# Designing a minibinder for a Microbacterium DUF3263 protein

A surface that mixes small nonpolar side chains, aromatic rings and charges poses a chemical problem: a binder must cover the greasy parts without stranding polar groups away from water. Here that surface was a largely helical site on a DUF3263 domain-containing protein from Microbacterium, and the binder was a 91-residue miniprotein. All structures, and all judgments of whether binding rose, fell or held, came from computation rather than measurement.

Target sequence: MPKPTPAQLIDFEKTHWVHDGAKEEAIRRVLGLTPARYYVLLARAVADLEGIRHDALWAARIRRRTERERAA

Starting binder: MAEELLRELARLARGSGPPGRRQYEGLYRFVAQLVEIARFDPIDDPDLLEIALYAYMNRAFPGRSAEVLPILRRAIDVFRALAAEKRRRRQ

Predicted starting complex, target first:
């Protein structure tokens, strides 16, 4: 089976928002991926589609929240 | 580091009722999979793994993502430590 394209990953996410058992089953059966690899590839696909600005904003938001939790 | 995090997730699952148990068991499996990616996969950027984990948590714990943010923080530390370990081995 060929690897899912970025477009396929994004379309799949649009129709499977909540992560439940059905989504996990569909990820394995339809896409041939583990859940972790799905989300890693999805994150990269979104960054590629929206460019460096979007990726930088998401990474910065996650980093700032993590740093606040360490300080607390 | 990774083993301590996974043990804590297992404890959280055991200490939860059935809906929370399934959620924490899922998080356990997901984090274990990310640790394997961090150790053995070329796509192992700690920031990318962090984004992936954050996305999973928002979707697997809807309305409750704040509850699991301390886990995200610890996981990020694990991913960074694993990346640093790989760099030392290559040098």
């Amino acid at each position: 089976m060929p690897k899912p394209t970025p477009a396929q990953l994004i379309d799949f996410e649009k129709t499977h928002w909540v992560h439940d058992g059905a989504k996990e089953e569909a990820i394995r059966r339809v896409l041939g991926l583990t859940p972790a690899r799905y989300y890693v590839l999805l994150a990269r696909a979104v960054a590629d589609l929206e460019g460096i600005r979007h990726d930088a904003l998401w990474a910065a938001r996650i980093r700032r929240r993590t740093e606040r939790e360490r300080a607390a | 580091m990774a083993e301590e995090l996974l043990r804590e997730l297992a404890r959280l699952a055991r200490g939860s009722g059935p809906p929370g148990r399934r959620q924490y068991e899922g998080l356990y499996r997901f984090v274990a999979q990310l640790v394997e990616i961090a150790r053995f996969d070329p796509i192992d950027d700690p920031d990318l793994l962090e984004i992936a984990l954050y996305a999973y948590m928002n979707r697997a714990f809807p309305g409750r993502s704040a509850e699991v943010l301390p886990i995200l923080r610890r996981a990020i530390d694990v991913f960074r430590a694993l990346a640093a370990e790989k760099r030392r081995r290559r040098q």

Each design was made from, and compared with, the best binder so far, called the parent sequence. Replacements always refer to the binder.

## L34M + Y54L

With L34M + Y54L, the binder was predicted to bind about as well as before. In helix 2, Met34 kept leucine's contact with target Ala36 and also reached Val40. In helix 3, Leu54 lost tyrosine's packing against target Ile62 and Arg65, along with its hydrogen bond to Arg65. The pose shifted, and gain and loss may have offset each other. The parent sequence stayed.

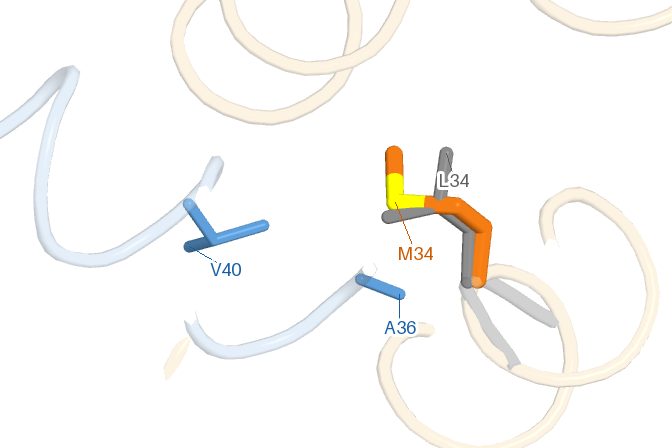
L34M near target Ala36 and Val40, with the old binder laid onto the new pose, the old side chain gray, the new one orange and target residues blue. The close-ups each come from a single predicted structure, whose polar contacts are dashed; the text goes by what most predictions agree on, which may be fewer bonds.

## F30W + A55V + P70E

The binder was changed by F30W + A55V + P70E, and a large predicted impairment followed. No reliable complex emerged. Phe30 had rested on target Pro35, Ala36 and Tyr39, and Ala55 on Tyr39, while Pro70 had made no lasting contact. Two larger side chains may have crowded the target's tyrosine.

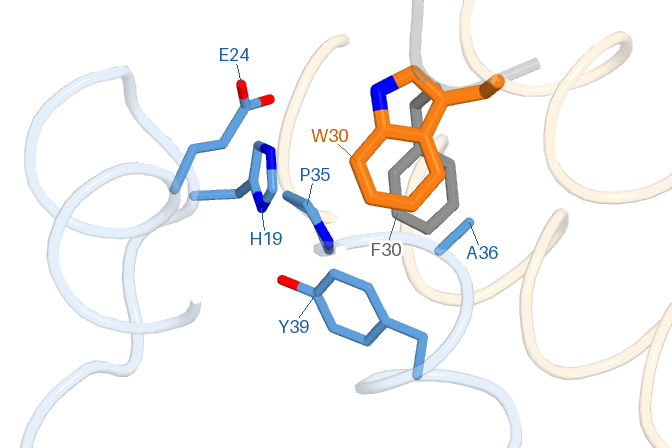
F30W with target His19, Glu24, Pro35, Ala36 and Tyr39.

## D41E + F79V

When D41E + F79V went into the binder, predicted affinity rose. Loop residue 41 kept its salt bridge to target Arg37 with a longer acid, and position 79 in helix 4 had no stable target contact either way. The pose shifted, bringing binder Ile51 against target Thr66, and binder Tyr54 against target Glu69 and Arg70. Neither replacement could be credited alone. This design became the parent sequence.

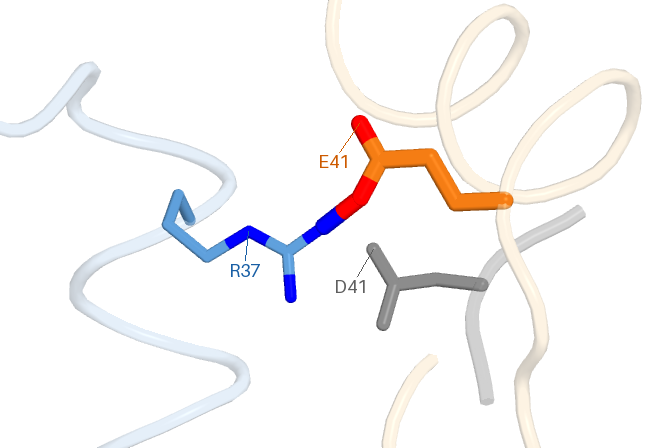
D41E with target Arg37.

## F30Y + Q33G + Y56F

F30Y + Q33G + Y56F made modelled binding much weaker. Tyr30 kept phenylalanine's partners, but Gly33 gave up glutamine's hydrogen bond to the backbone of target Ala36. Tyr56 had packed against target His19 and Tyr39, whereas Phe56 only grazed His19 and Glu24. Either loss could have contributed.

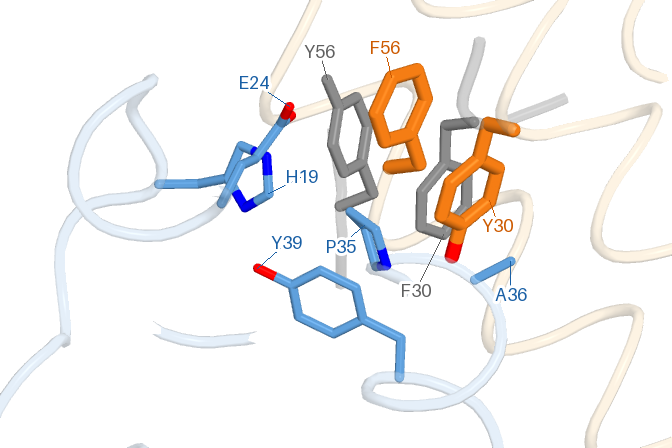
F30Y and Y56F with target His19, Glu24, Pro35, Ala36 and Tyr39.

## I51V + R59K + S65N

Calculations indicated that I51V + R59K + S65N disfavored complex formation. Val51 still touched target Ala43 and Thr66, and Asn65 still hydrogen-bonded to target Glu69. Lys59 preserved the salt bridge to target Glu13 and the contacts with His19, but traded packing on Trp17 for a hydrogen bond to its backbone. Arginine's flat guanidinium may suit that aromatic neighborhood better.

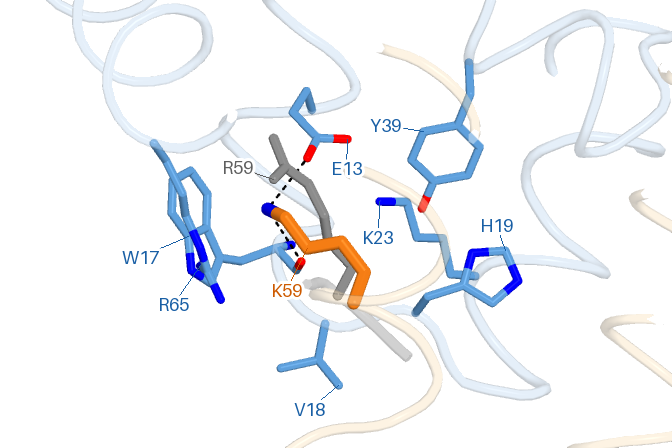
R59K with target Glu13, Trp17, His19, Tyr39 and nearby residues.

## Q23F + E41D + L69G

The Q23F + E41D + L69G variant was predicted to bind better. Restoring Asp41 preserved the salt bridge to target Arg37, so either acid could serve. Binder positions 23 and 69 had no persistent target contacts before or after. Binder Ile43 gained packing on target Val40, but other contacts disappeared, leaving the improvement poorly explained. This became the parent sequence.

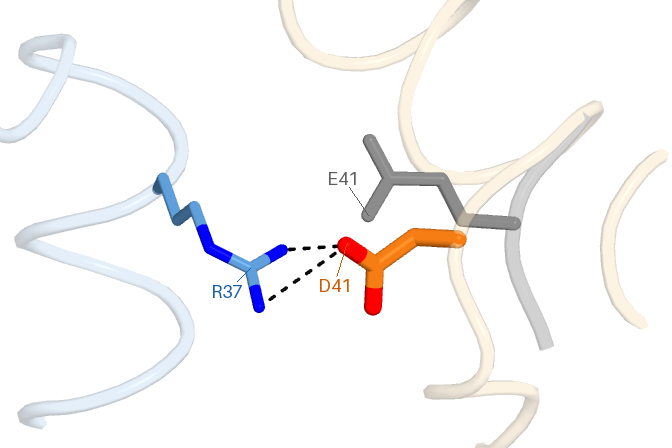
E41D with target Arg37.

## L48I + N58R

After L48I + N58R, computed binding was severely impaired. Ile48 retained leucine's contacts with target Ala43 and Arg44. Asn58 had packed against target Arg65 and Glu69 and hydrogen-bonded to the latter; Arg58 kept only the Glu69 packing. A compact amide may fit between these opposite charges better than a long cation.

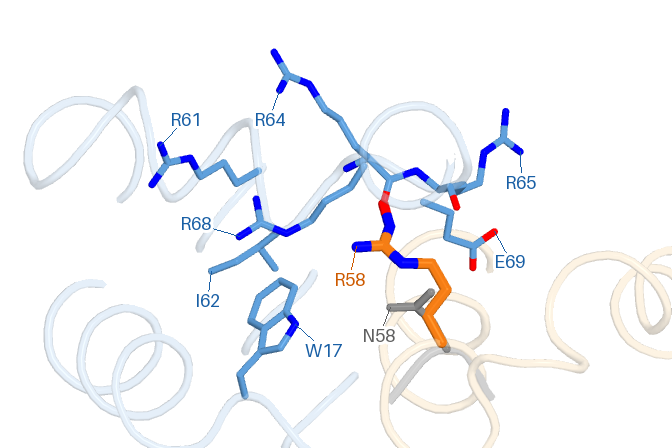
N58R with target Arg65, Glu69 and surrounding residues.

## L34S + A52V

With L34S + A52V in the binder, expected affinity fell sharply. Ser34 scarcely reached target Ala36, which leucine had covered. Val52 kept alanine's partners, target Tyr39 and Val40, but binder Phe30 lost target Tyr39, and binder Leu48 lost target Ala43. The branched valine may have wedged the surfaces apart, though it was not tested alone.

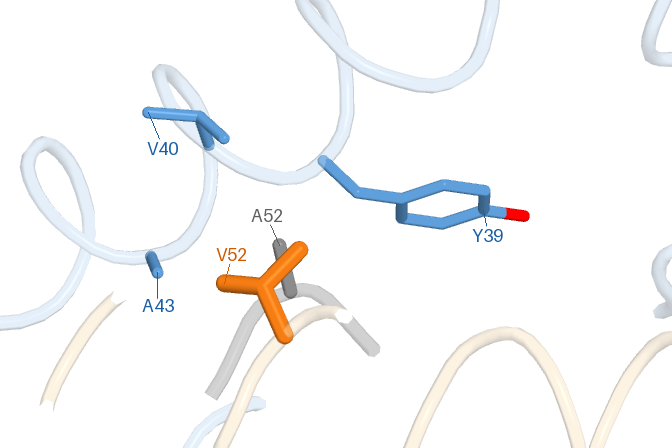
A52V with target Tyr39, Val40 and Ala43.

## F30Q + E50F

F30Q + E50F made predicted binding far weaker, with no dependable pose. The design removed both the ring covering target Pro35, Ala36 and Tyr39 and the acid paired with target Arg70. A polar amide on a nonpolar patch and a ring in place of a counter-charge were both plausible liabilities.

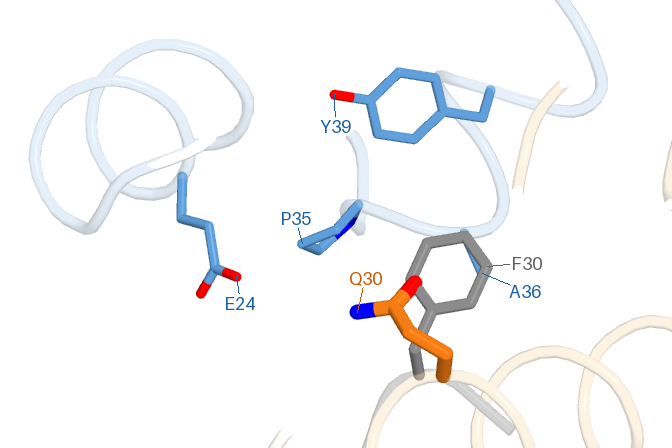
F30Q laid onto the earlier design's pose, with target Glu24, Pro35, Ala36 and Tyr39.

## A83L

Calculations indicated that A83L strongly favored complex formation. Neither alanine nor leucine at this helix 4 position made a lasting target contact. Elsewhere, binder Leu49 gained packing on target Val40, while binder Met57 and the Gly63 backbone engaged target Glu69. The effect was apparently indirect, perhaps through firmer packing within the binder. This design became the parent sequence.

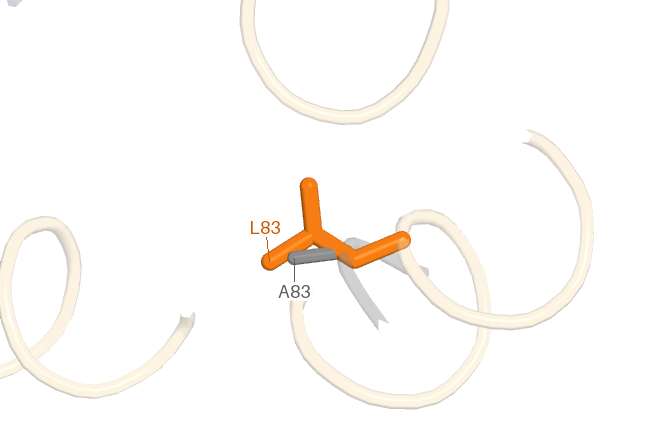
A83L, with no target residue close enough to be drawn.

## I51L + R64H + S65D

The I51L + R64H + S65D variant was predicted to bind much worse. Leu51 added target Thr66 and Arg70 to its Ala43 contact, and His64 lost only a glancing touch on target Glu69. Binder Ser65 had held Glu69 through packing and hydrogen bonds, all absent with Asp65. Repulsion between the acids was a plausible cause.

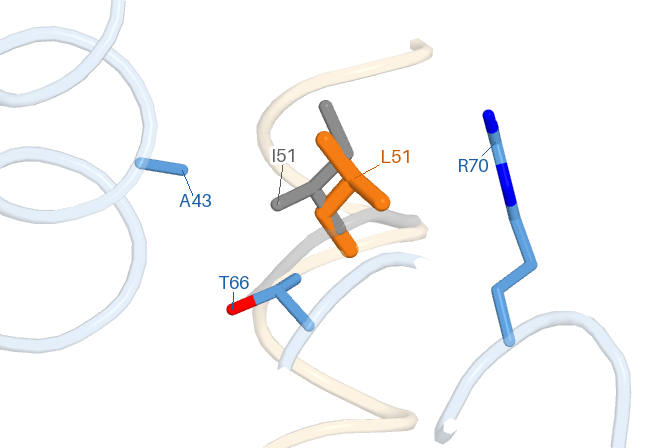
I51L with target Ala43, Thr66 and Arg70.

## I37M + P62D

The binder received I37M + P62D, with no net effect on computed binding. Met37 added target Val40 to isoleucine's contacts with Ala36 and Arg37. In the loop, Pro62 had only brushed target Glu69; Asp62 formed a salt bridge with target Arg65 but sat near Glu69. Attraction and repulsion may have cancelled. The parent sequence stayed.

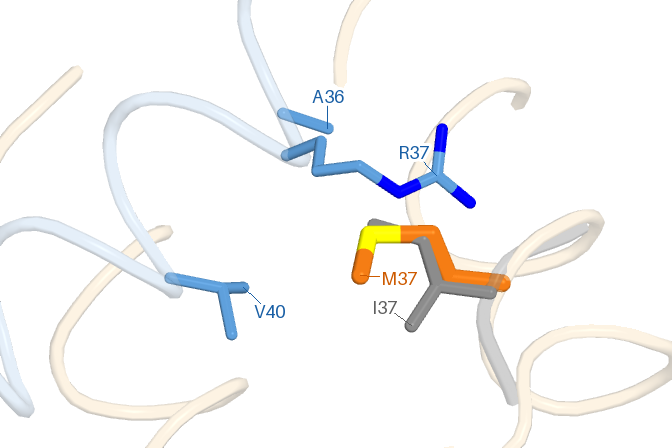
I37M with target Ala36, Arg37 and Val40.

## F30Y + N58F + R59Q

When F30Y + N58F + R59Q was introduced, predicted affinity dropped steeply, and no pose could be trusted. Tyr30 added a hydroxyl beside the nonpolar patch, and Phe58 could not supply asparagine's side-chain hydrogen bond to target Glu69. Gln59 lacked the charge with which arginine had paired with target Glu13. Their individual costs could not be separated.

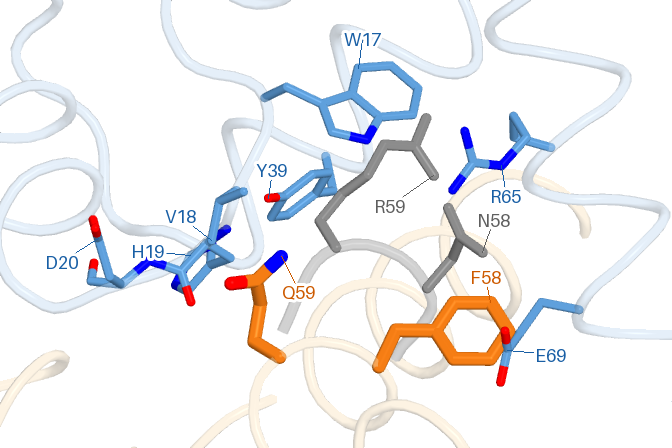
R59Q and N58F laid onto the earlier design's pose, with target Trp17, His19, Tyr39, Arg65, Glu69 and neighbors.

## I43Q + L48K + Y56H

I43Q + L48K + Y56H greatly weakened modelled binding, leaving the arrangement uncertain. Ile43 had covered target Val40, Leu48 target Ala43 and Arg44, and Tyr56 target His19 and Tyr39. Each replacement probably offered poorer nonpolar packing, and Lys48 may have been repelled by Arg44.

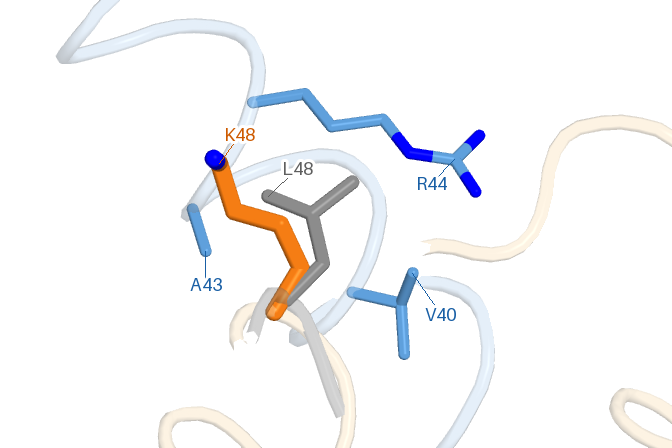
L48K with target Val40, Ala43 and Arg44.

## L49R + Y56S + R64V

Calculations indicated that L49R + Y56S + R64V strongly disfavored complex formation, and no convincing pose was found. Arg49 put a charge where leucine had covered target Val40, and Ser56 removed the ring that had met target His19 and Tyr39. These probably mattered more than replacing Arg64, which had hardly touched the target.

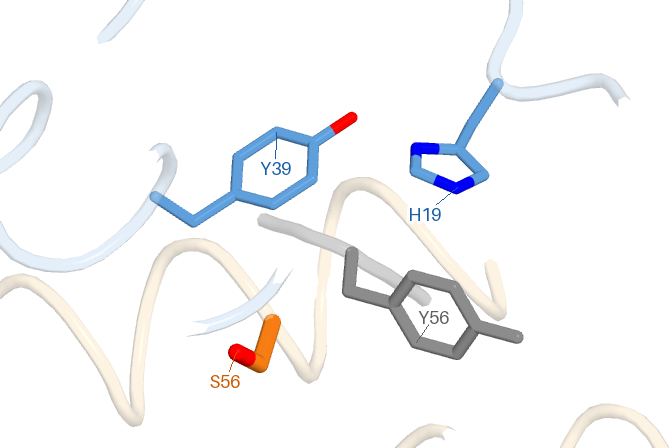
Y56S laid onto the earlier design's pose, with target His19 and Tyr39.

## D41F + R59V

The D41F + R59V variant was predicted to bind far worse. Phe41 lay against target Arg37 without a salt bridge. Val59 kept the backbone hydrogen bond to target His19 but lost arginine's links to Glu13, Trp17 and Thr66. Binder Ala55 and Tyr56 also left target Tyr39. Nonpolar packing apparently could not replace the charge pairs.

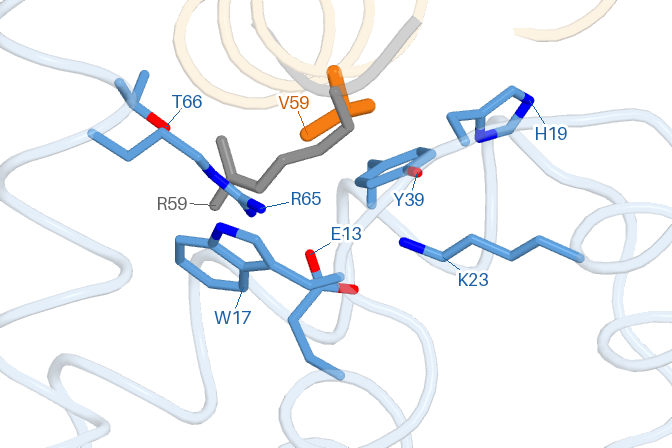
R59V with target Glu13, Trp17, His19, Tyr39, Thr66 and nearby residues.

## What this target wants

The best design was the one that added A83L. It differed from the start by Q23F + L69G + F79V + A83L, had a confidently modelled interface and was predicted to bind far better.

Final binder: MAEELLRELARLARGSGPPGRRFYEGLYRFVAQLVEIARFDPIDDPDLLEIALYAYMNRAFPGRSAEVGPILRRAIDVVRALLAEKRRRRQ

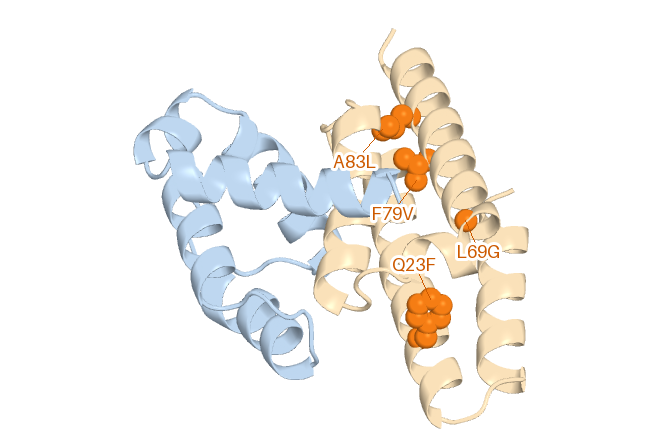
The whole final complex, with the target pale blue, the binder pale orange and side chains differing from the start as orange spheres.

The predictions favored nonpolar cover for the target helix spanning Pro35 to Arg44. The binder supplied this through aromatic Phe30 and Tyr56, aliphatic residues at 34, 37, 43, 48, 49 and 51, and small alanines at 52 and 55. Binder Gln33 added a hydrogen bond to the target backbone.

Around that core, they favored matched polar partners: binder Arg59 for target Glu13 and the adjoining aromatic residues, an acid at binder 41 for target Arg37, and binder Glu50 for target Arg70. Compact, neutral Asn58 and Ser65 in the binder suited target Glu69. Leucine at binder 83 was favored despite lying outside the interface.

The predictions argued against bulk at binder 52 or 55, polar substitutes in the nonpolar core, an acid at binder 65, and replacing Phe30, Tyr56 or Arg59. These warnings came from combined replacements, so each remains an inference.